The target here is ORF076, a small protein whose sequence as given may be only one domain of something larger. The binder is a nanobody, numbered sequentially along its chain. Nothing in this post was measured: the structures, and the verdicts on binding drawn from them, all come from computation.

Target, ORF076: MPIMLYYLNSEPRGNNYEVHSEECEYLPSSSHREFLGAFYDCQEAVQKAKNLHPSFKIDGCFFCSRDCHQF
Starting nanobody: QVQLQESGGGLVQAGGSLRLSCAASGTTFRIIYRGWYRQAPGKEREFVATIILDGSTRYADSVKGRFTISRDNAKNTVYLQMNSLKPEDTAVYYCAVVLLSDLTELYWGQGTQVTVSS

Backbone model:
């Protein structure tokens, strides 16, 4: 799996905050996303987001992070 | 901890070519991710191309077949060869890197203007 940059939306969608890769068609604008880091897969990005925001319900984007999409 | 300097931008006619460079300097470290991004007036900065530590590359669909990312590790420099340029490629082009020492920090260059006239 190639390394990609991952981001978390700053605003929840419903009750969920979503993780997106940098190439995602649905990547939020720069003012509405938080850089998570460079990771090999979305699981690492989701875990980083949970560590930063323990109270957030973290999900993977259905389109760019499908393996991490649960809600 | 790292400073990035882009160069090679300018004014070019549609169909022309440019080669951008991004030289990295600073304390000794290992770069694991190098990317090119661009931002047109009134638009968000968008991904263009990346080359990672193992040499594998990725490109935005809008530039595949026209742009080539490459690197010279001895010079800590990444390049973007841009061929068959179109007016819609007009933007400020930025390089960005991620270091092995902190995968959660993204370092940006100052940007170089590319203007493609019809």
């Amino acid at each position: 799996m190639p390394i990609m940059l991952y981001y978390l939306n700053s605003e929840p969608r419903g009750n969920n905050y979503e993780v997106h890769s940098e190439e995602c068609e649905y990547l939020p604008s720069s003012s509405h996303r938080e850089f998570l880091g460079a990771f090999y897969d979305c699981q690492e990005a989701v875990q980083k987001a949970k560590n930063l925001h323990p109270s957030f319900k973290i999900d993977g984007c259905f389109f760019c992070s499908r393996d991490c999409h649960q809600f | 901890q790292v400073q990035l300097q882009e160069s090679g931008g300018g004014l070019v006619q549609a169909g022309g070519s440019l080669r951008l460079s991004c030289a990295a300097s600073g304390t000794t470290f290992r770069i694991i991710y190098r990317g090119w991004y661009r931002q047109a007036p009134g638009k968000e900065r968008e991904f263009v191309a990346t080359i990672i530590l193992d040499g594998s590359t990725r490109y935005a669909d809008s530039v595949k077949g026209r742009f080539t990312i490459s690197r010279d590790n001895a010079k800590n420099t990444v390049y973007l060869q841009m061929n068959s340029l179109k007016p819609e490629d007009t933007a400020v082009y930025y390089c960005a890197v991620v270091l092995l020492s902190d995968l959660t920090e993204l370092y940006w260059g100052q940007g170089t203007q590319v203007t493609v006239s019809s």

In the predicted complex, the nanobody sits against target strand residues such as L5, F35 and A38, and against loops containing P2, I3, E22, E23, S29 and S30. The binder's Y33 rests on L5 and hydrogen-bonds to E22, which also takes a hydrogen bond from Y37. R58 covers M4 and forms salt bridges with E22 and E23, while I52 touches P2 and I3.

In CDR3, L106 lies against L5 and F35, V98 meets A38, and the backbone of L103 hydrogen-bonds to the backbone of A38. From the framework, F47 sits by E22 and E23, and E44 hydrogen-bonds to S30. This design is the first incumbent; each trial is compared with whichever design holds that place at the time.

## Trial 1: Y33→W and R58→K

Can the two residues that meet the target's E22 both change at once? Y33 supplies a hydrogen bond to E22 and a surface for L5; R58 supplies salt bridges to E22 and E23 and cover for M4.

Predicted affinity decreases sharply, and the incumbent stays. The model no longer settles on a placement for either new side chain. Tryptophan lacks tyrosine's hydroxyl, which may be part of the problem, but the pair cannot be separated here.

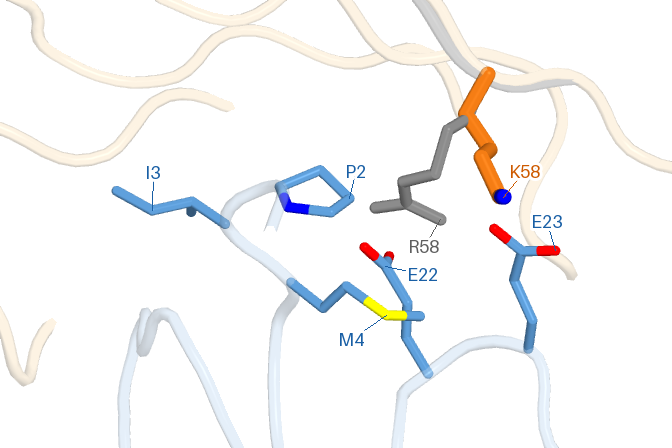
R58→K in orange, laid onto the earlier pose with the old arginine in gray, near target residues P2, I3, M4, E22 and E23 in blue. Throughout, dashed lines are the polar contacts of just the one model drawn; the discussion ignores those that don't recur across predictions.

## Trial 2: R58→Y and E105→V

Could an aromatic ring stand in for the arginine beside E22 and E23? This trial puts tyrosine at 58 and, in CDR3, swaps E105, which only grazes the target's F35, for valine.

The pair is predicted to be harmful, so the incumbent remains. Neither replacement has a reliable position in the model. Tyrosine carries no positive charge to answer the two glutamates, a likely cost, though V105 may contribute.

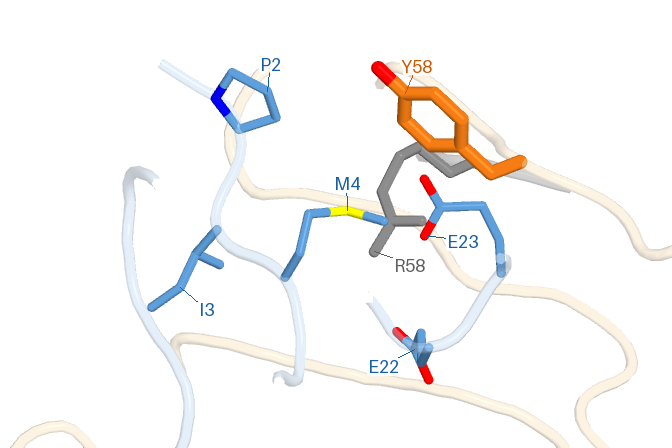
R58→Y beside target residues P2, I3, M4, E22 and E23.

## Trial 3: Y59→N and L106→E

What if CDR3 offers a charge where it had a greasy side chain? L106 lies against L5 and F35, and becomes glutamate. Y59, in CDR2 with only a light touch on E23, becomes asparagine.

Predicted affinity falls a long way, and the incumbent is kept. The contacts of both residues can no longer be placed with confidence. A charged group facing L5 and F35 probably gives up favorable hydrophobic contact.

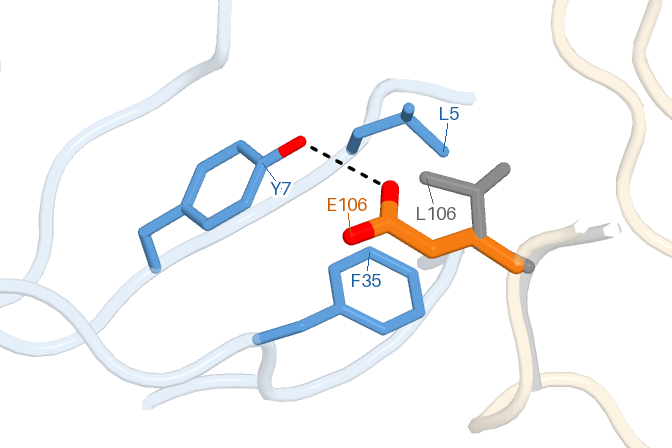
L106→E near target residues L5, Y7 and F35.

## Trial 4: V98→L and L106→V

Does it matter how hydrophobic bulk is shared out in CDR3? V98, against A38, grows to leucine, while L106, against L5 and F35, shrinks to valine.

This exchange is predicted to be harmful, and the incumbent holds. The model is unsure where either side chain goes. Valine's smaller size may leave L5 and F35 less well covered, but the larger L98 could equally be at fault.

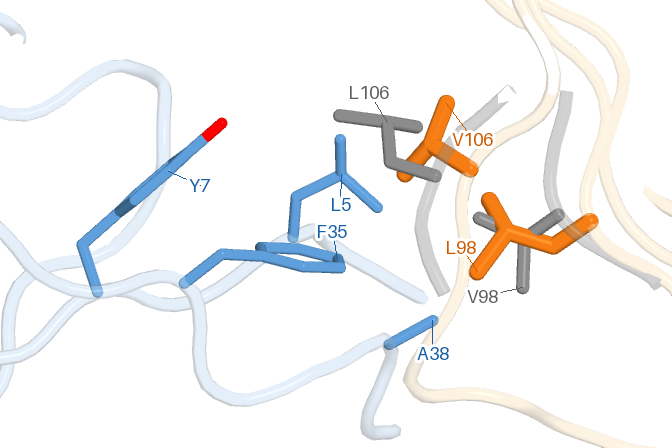
L106→V and V98→L near target residues L5, Y7, F35 and A38.

## Trial 5: L103→V and T104→L

Can the middle of CDR3 take on more grease? L103 touches the target through its backbone, hydrogen-bonded to that of A38. T104 sits against K48. They become valine and leucine.

Predicted affinity decreases, leaving the incumbent in place. Yet the backbone hydrogen bond to A38 survives, and L104 even adds F39 to its contact with K48. The listed contacts therefore don't explain the loss: more touching is not always better binding, even in a prediction.

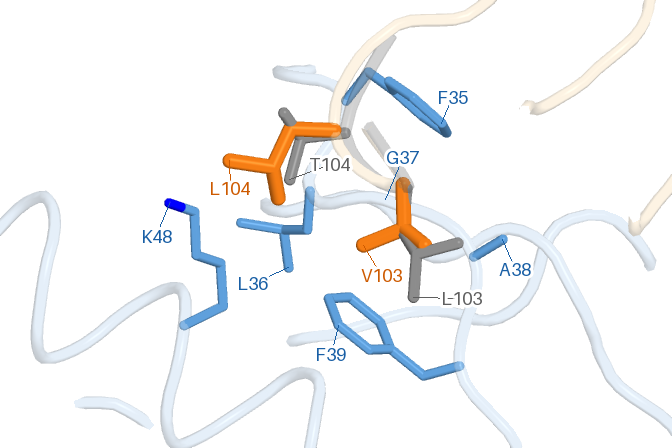
T104→L and L103→V near target residues F35, L36, G37, A38, F39 and K48.

## Trial 6: I52→M and R58→W

How does CDR2 fare with two large, uncharged side chains? I52, resting on P2 and I3, becomes methionine; R58, with its salt bridges to E22 and E23, becomes tryptophan.

The double replacement is predicted to be harmful, and the incumbent stays. Both side chains lose a dependable placement. As with tyrosine at 58, losing the positive charge beside two glutamates is a plausible reason, with M52 a possible accomplice.

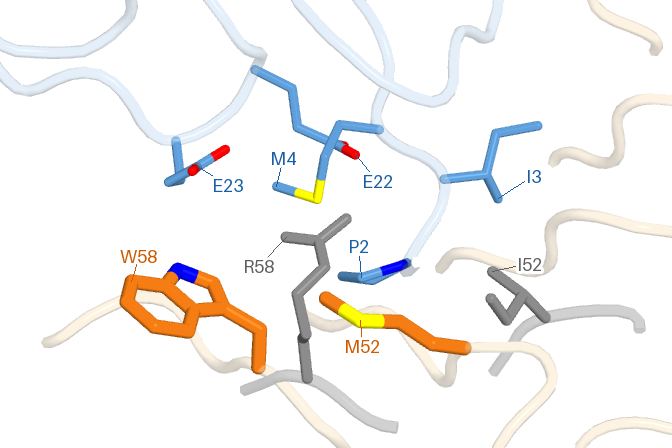
R58→W and I52→M near target residues P2, I3, M4, E22 and E23.

## Trial 7: I52→D

Does position 52 need to be hydrophobic at all? Here I52, which touches P2 and I3, becomes aspartate, with nothing else altered.

On its own, this replacement is predicted to be harmless: affinity comes out about the same, and the incumbent is retained. D52 keeps P2 but loses I3, while Y33 picks up I3 and broader contact with E22, and T104 lets go of K48. These gains and losses may roughly cancel.

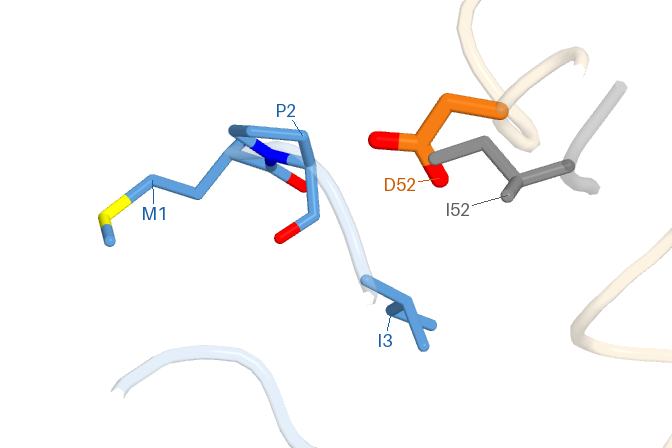
I52→D near target residues M1, P2 and I3.

## Trial 8: E105→D

Is the length of the acidic side chain at 105 important? E105 merely grazes F35, and aspartate keeps its charge on a shorter stem.

This, too, is predicted to be harmless, with no real change in affinity, so the incumbent carries on. D105 grazes F35 just as before. A residue with so little contact probably has little to lose from a small trim.

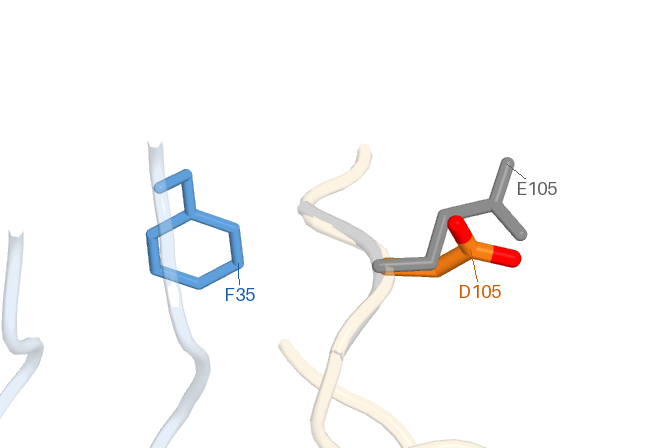
E105→D near target residue F35.

## Trial 9: I52→D and R58→K

What happens when D52 is joined by a lysine at 58? The incumbent still has I52 on P2 and I3, and R58 on M4 with salt bridges to E22 and E23.

The pair is predicted to be helpful, and both replacements are carried forward in a new incumbent. D52 now touches P2 and I3 and hydrogen-bonds to the backbone of I3; K58 stays by M4 and E23. Since D52 alone changed little, lysine seems to matter in this setting, perhaps because it keeps a positive charge near the glutamates.

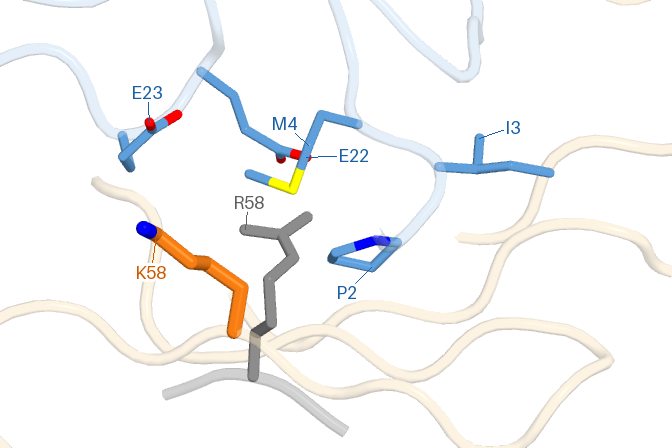
R58→K near target residues P2, I3, M4, E22 and E23.

## Trial 10: L103→M and T104→V

Can residues 103 and 104 change together on the new background? L103 still makes its backbone hydrogen bond to A38, and T104 lightly brushes F35, L36, G37 and K48. Methionine and valine take their places.

Predicted affinity drops heavily; the incumbent is unchanged. The model loses its grip on both positions. Valine gives up threonine's hydroxyl, but the contacts don't show whether that matters.

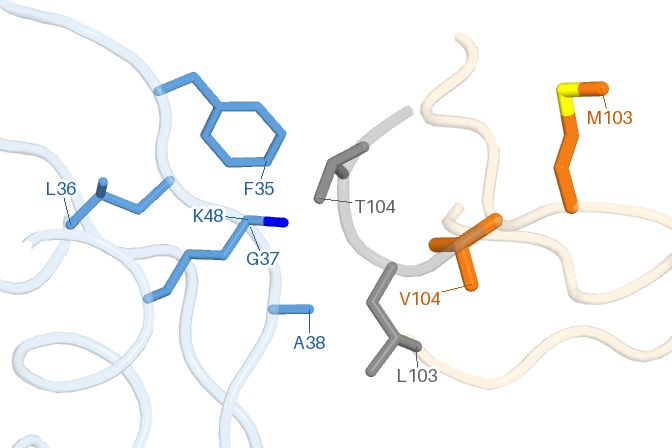
T104→V and L103→M, laid onto the earlier pose near target residues F35, L36, G37, A38 and K48.

## Trial 11: D52→E and L103→Q

Will a longer acid do the work of D52? That residue touches P2 and I3 and hydrogen-bonds to the backbone of I3. Glutamate replaces it, while L103, bonded through its backbone to A38, becomes glutamine.

The result is predicted to be strongly harmful, and the incumbent survives. Neither new residue settles in the model. Glutamate has the same charge but more length, so size may count at 52, unless Q103 is responsible.

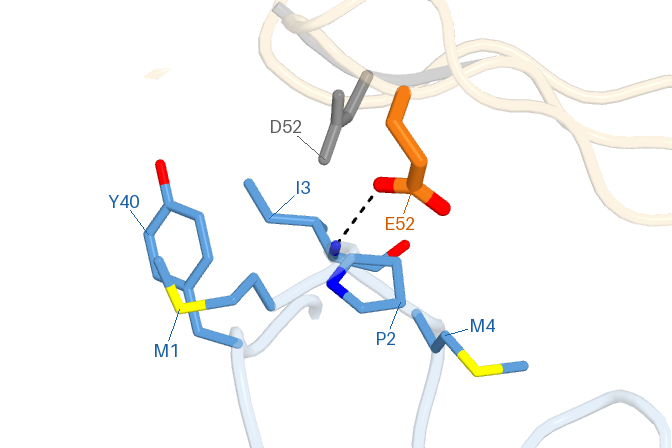
D52→E near target residues M1, P2, I3, M4 and Y40.

## Trial 12: I32→L and D52→N

Is it the shape of D52 or its charge that counts? Asparagine is nearly the same size but neutral. Alongside it, I32 in CDR1, which rests on I3, becomes leucine.

Predicted affinity decreases, and the incumbent stays put. L32 still meets I3, and N52 still touches P2 and I3, but the hydrogen bond to I3's backbone disappears. Its loss is a reasonable suspect, though I32→L is not cleared.

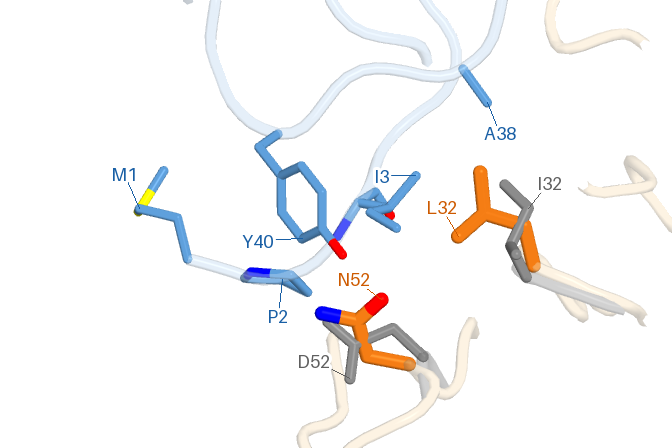
D52→N and I32→L near target residues M1, P2, I3, A38 and Y40.

## Trial 13: L106→I

Does the shape of the hydrophobic residue at 106 matter, if its size is held constant? L106 lies on L5 and F35, and isoleucine is its isomer.

By itself, this replacement is predicted to be helpful, and I106 joins the incumbent. It touches the same L5 and F35, while Y37 loses its contact with L5. The contacts don't account for the gain; a better fit of the branched side chain is only a guess.

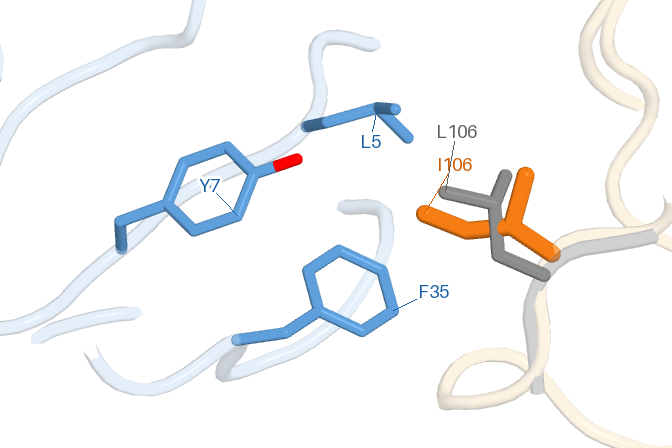
L106→I near target residues L5, Y7 and F35.

## Trial 14: R30→S and L103→E

What if a positive charge goes from CDR1 and a negative one arrives in CDR3? R30 has no steady contact with the target. L103 has its backbone hydrogen bond to A38.

Predicted affinity increases, and both replacements enter the incumbent. Oddly, the backbone bond to A38 is gone, E103 only skims F35 and G37, and I32 leaves I3; T50 gains P2. The contacts offer no clear reason, and the credit can't be divided between the two.

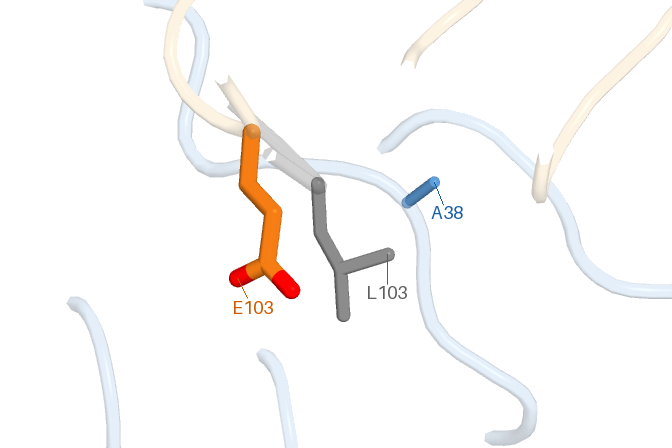
L103→E near target residue A38.

## Trial 15: Y33→F

How much does one hydroxyl matter? Y33 touches I3, L5 and E22 and hydrogen-bonds to E22. Phenylalanine keeps the ring and drops the hydroxyl.

Alone, this is predicted to be severely harmful, so Y33 and the incumbent stay. F33 still covers I3 and L5, but both its contact and its hydrogen bond with E22 vanish, and T50 leaves P2. The missing hydrogen bond is the likeliest cause.

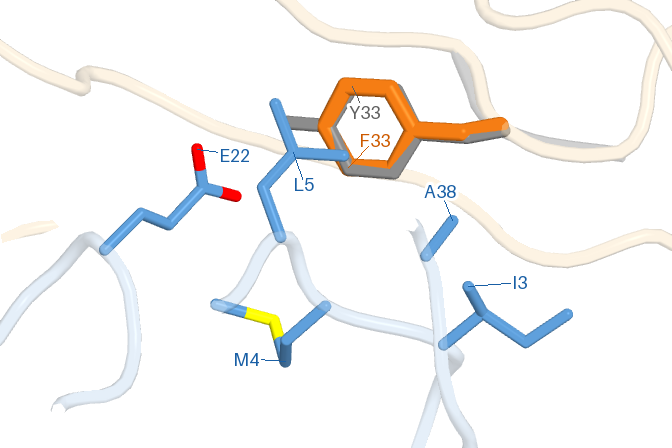
Y33→F near target residues I3, M4, L5, E22 and A38.

## Trial 16: T104→L and E105→Y

Might larger side chains make more of F35? T104 and E105 both only graze it, and they become leucine and tyrosine.

Predicted affinity decreases greatly, and the incumbent keeps its place. Neither residue ends up with a trustworthy pose. The added bulk may not fit, but either replacement could be the culprit.

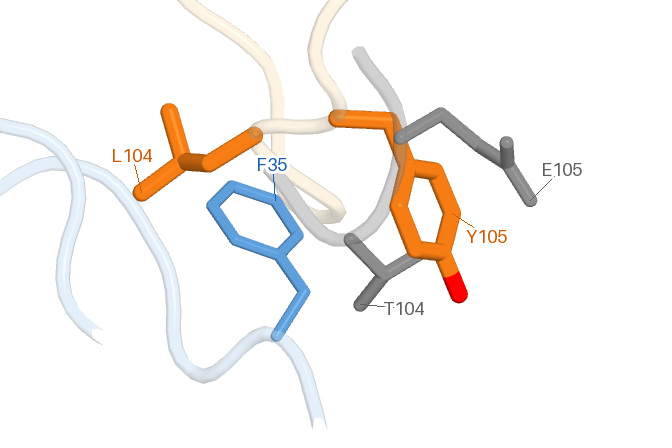
T104→L and E105→Y, laid onto the earlier pose near target residue F35.

## Trial 17: Y33→F and D52→L

Does a hydrophobic residue at 52 alter the picture for F33? Y33 holds I3, L5 and E22, while D52 now rests on P2. Leucine replaces the aspartate.

The combination is predicted to be very harmful, and the incumbent is kept. Both positions become uncertain in the model. Losing the tyrosine's hydroxyl was already costly alone, so L52's own effect stays hidden.

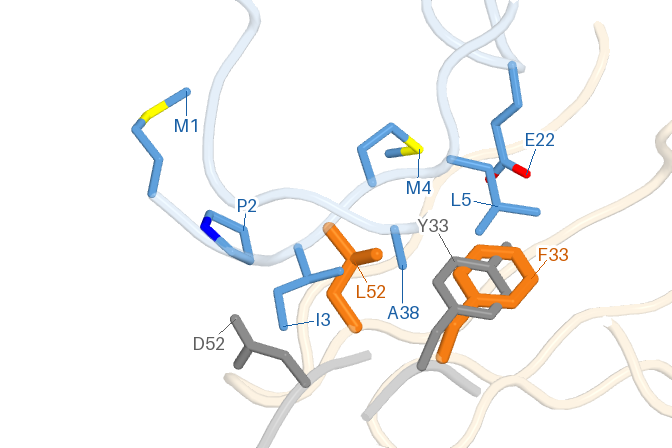
Y33→F and D52→L near target residues M1, P2, I3, M4, L5, E22 and A38.

## Trial 18: T104→I and I106→Y

Can an aromatic ring fill the spot against L5 and F35? I106 occupies it and becomes tyrosine, while T104, grazing F35, becomes isoleucine.

Predicted affinity falls far below the incumbent's, which stands. The model can place neither side chain firmly. Tyrosine is larger and more polar than isoleucine, which may suit this patch poorly, though I104 shares the suspicion.

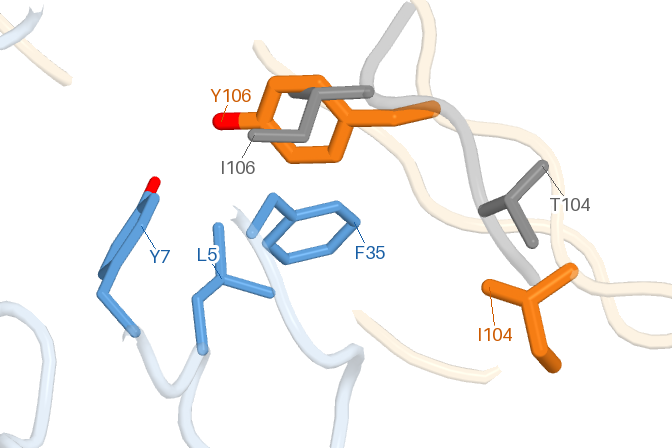
I106→Y and T104→I, laid onto the earlier pose near target residues L5, Y7 and F35.

## The final design

The best design overall is the incumbent from trial 14, carrying R30→S, I52→D, R58→K, L103→E and L106→I. Its predicted affinity is far better than the starting design's, and its modelled interface is confident.

Final nanobody: QVQLQESGGGLVQAGGSLRLSCAASGTTFSIIYRGWYRQAPGKEREFVATIDLDGSTKYADSVKGRFTISRDNAKNTVYLQMNSLKPEDTAVYYCAVVLLSDETEIYWGQGTQVTVSS

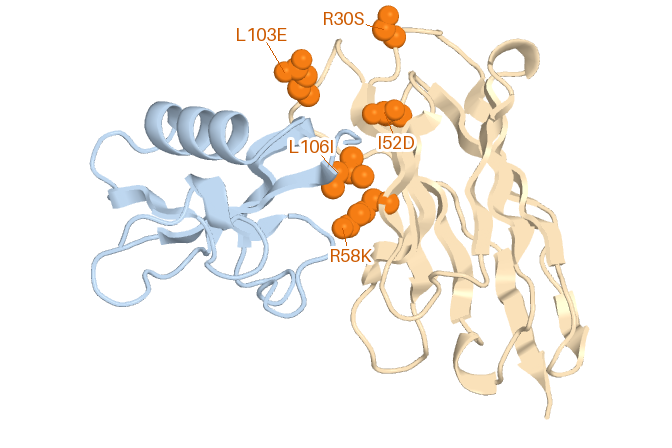
The whole final complex, with the target in pale blue, the nanobody in pale orange, and the side chains that differ from the start as orange spheres.

## What this target wants from a binder

The predictions favor a tyrosine at 33, with its ring on I3 and L5 and its hydroxyl available to E22. This is the clearest lesson, because phenylalanine fails even alone. Position 58 favors a positive charge near E22 and E23: lysine does well alongside D52, while tyrosine and tryptophan fare badly in their pairs.

At 52, aspartate by P2 is favored. It is harmless alone and helpful with K58, whereas glutamate, asparagine, methionine and leucine all appear in losing pairs. At 106, the patch formed by L5 and F35 favors a mid-sized hydrophobic residue, with isoleucine ahead of leucine; glutamate, valine and tyrosine are best avoided, though each was tried with a partner.

T104 is best left alone, since every pair that changes it loses. E105 tolerates aspartate, but valine and tyrosine there come with losses. E103 is worth keeping together with S30, although the contacts don't say why. V98, against A38, and the framework residues Y37, E44 and F47 complete the predicted interface; of these, only V98 was varied, in a losing pair.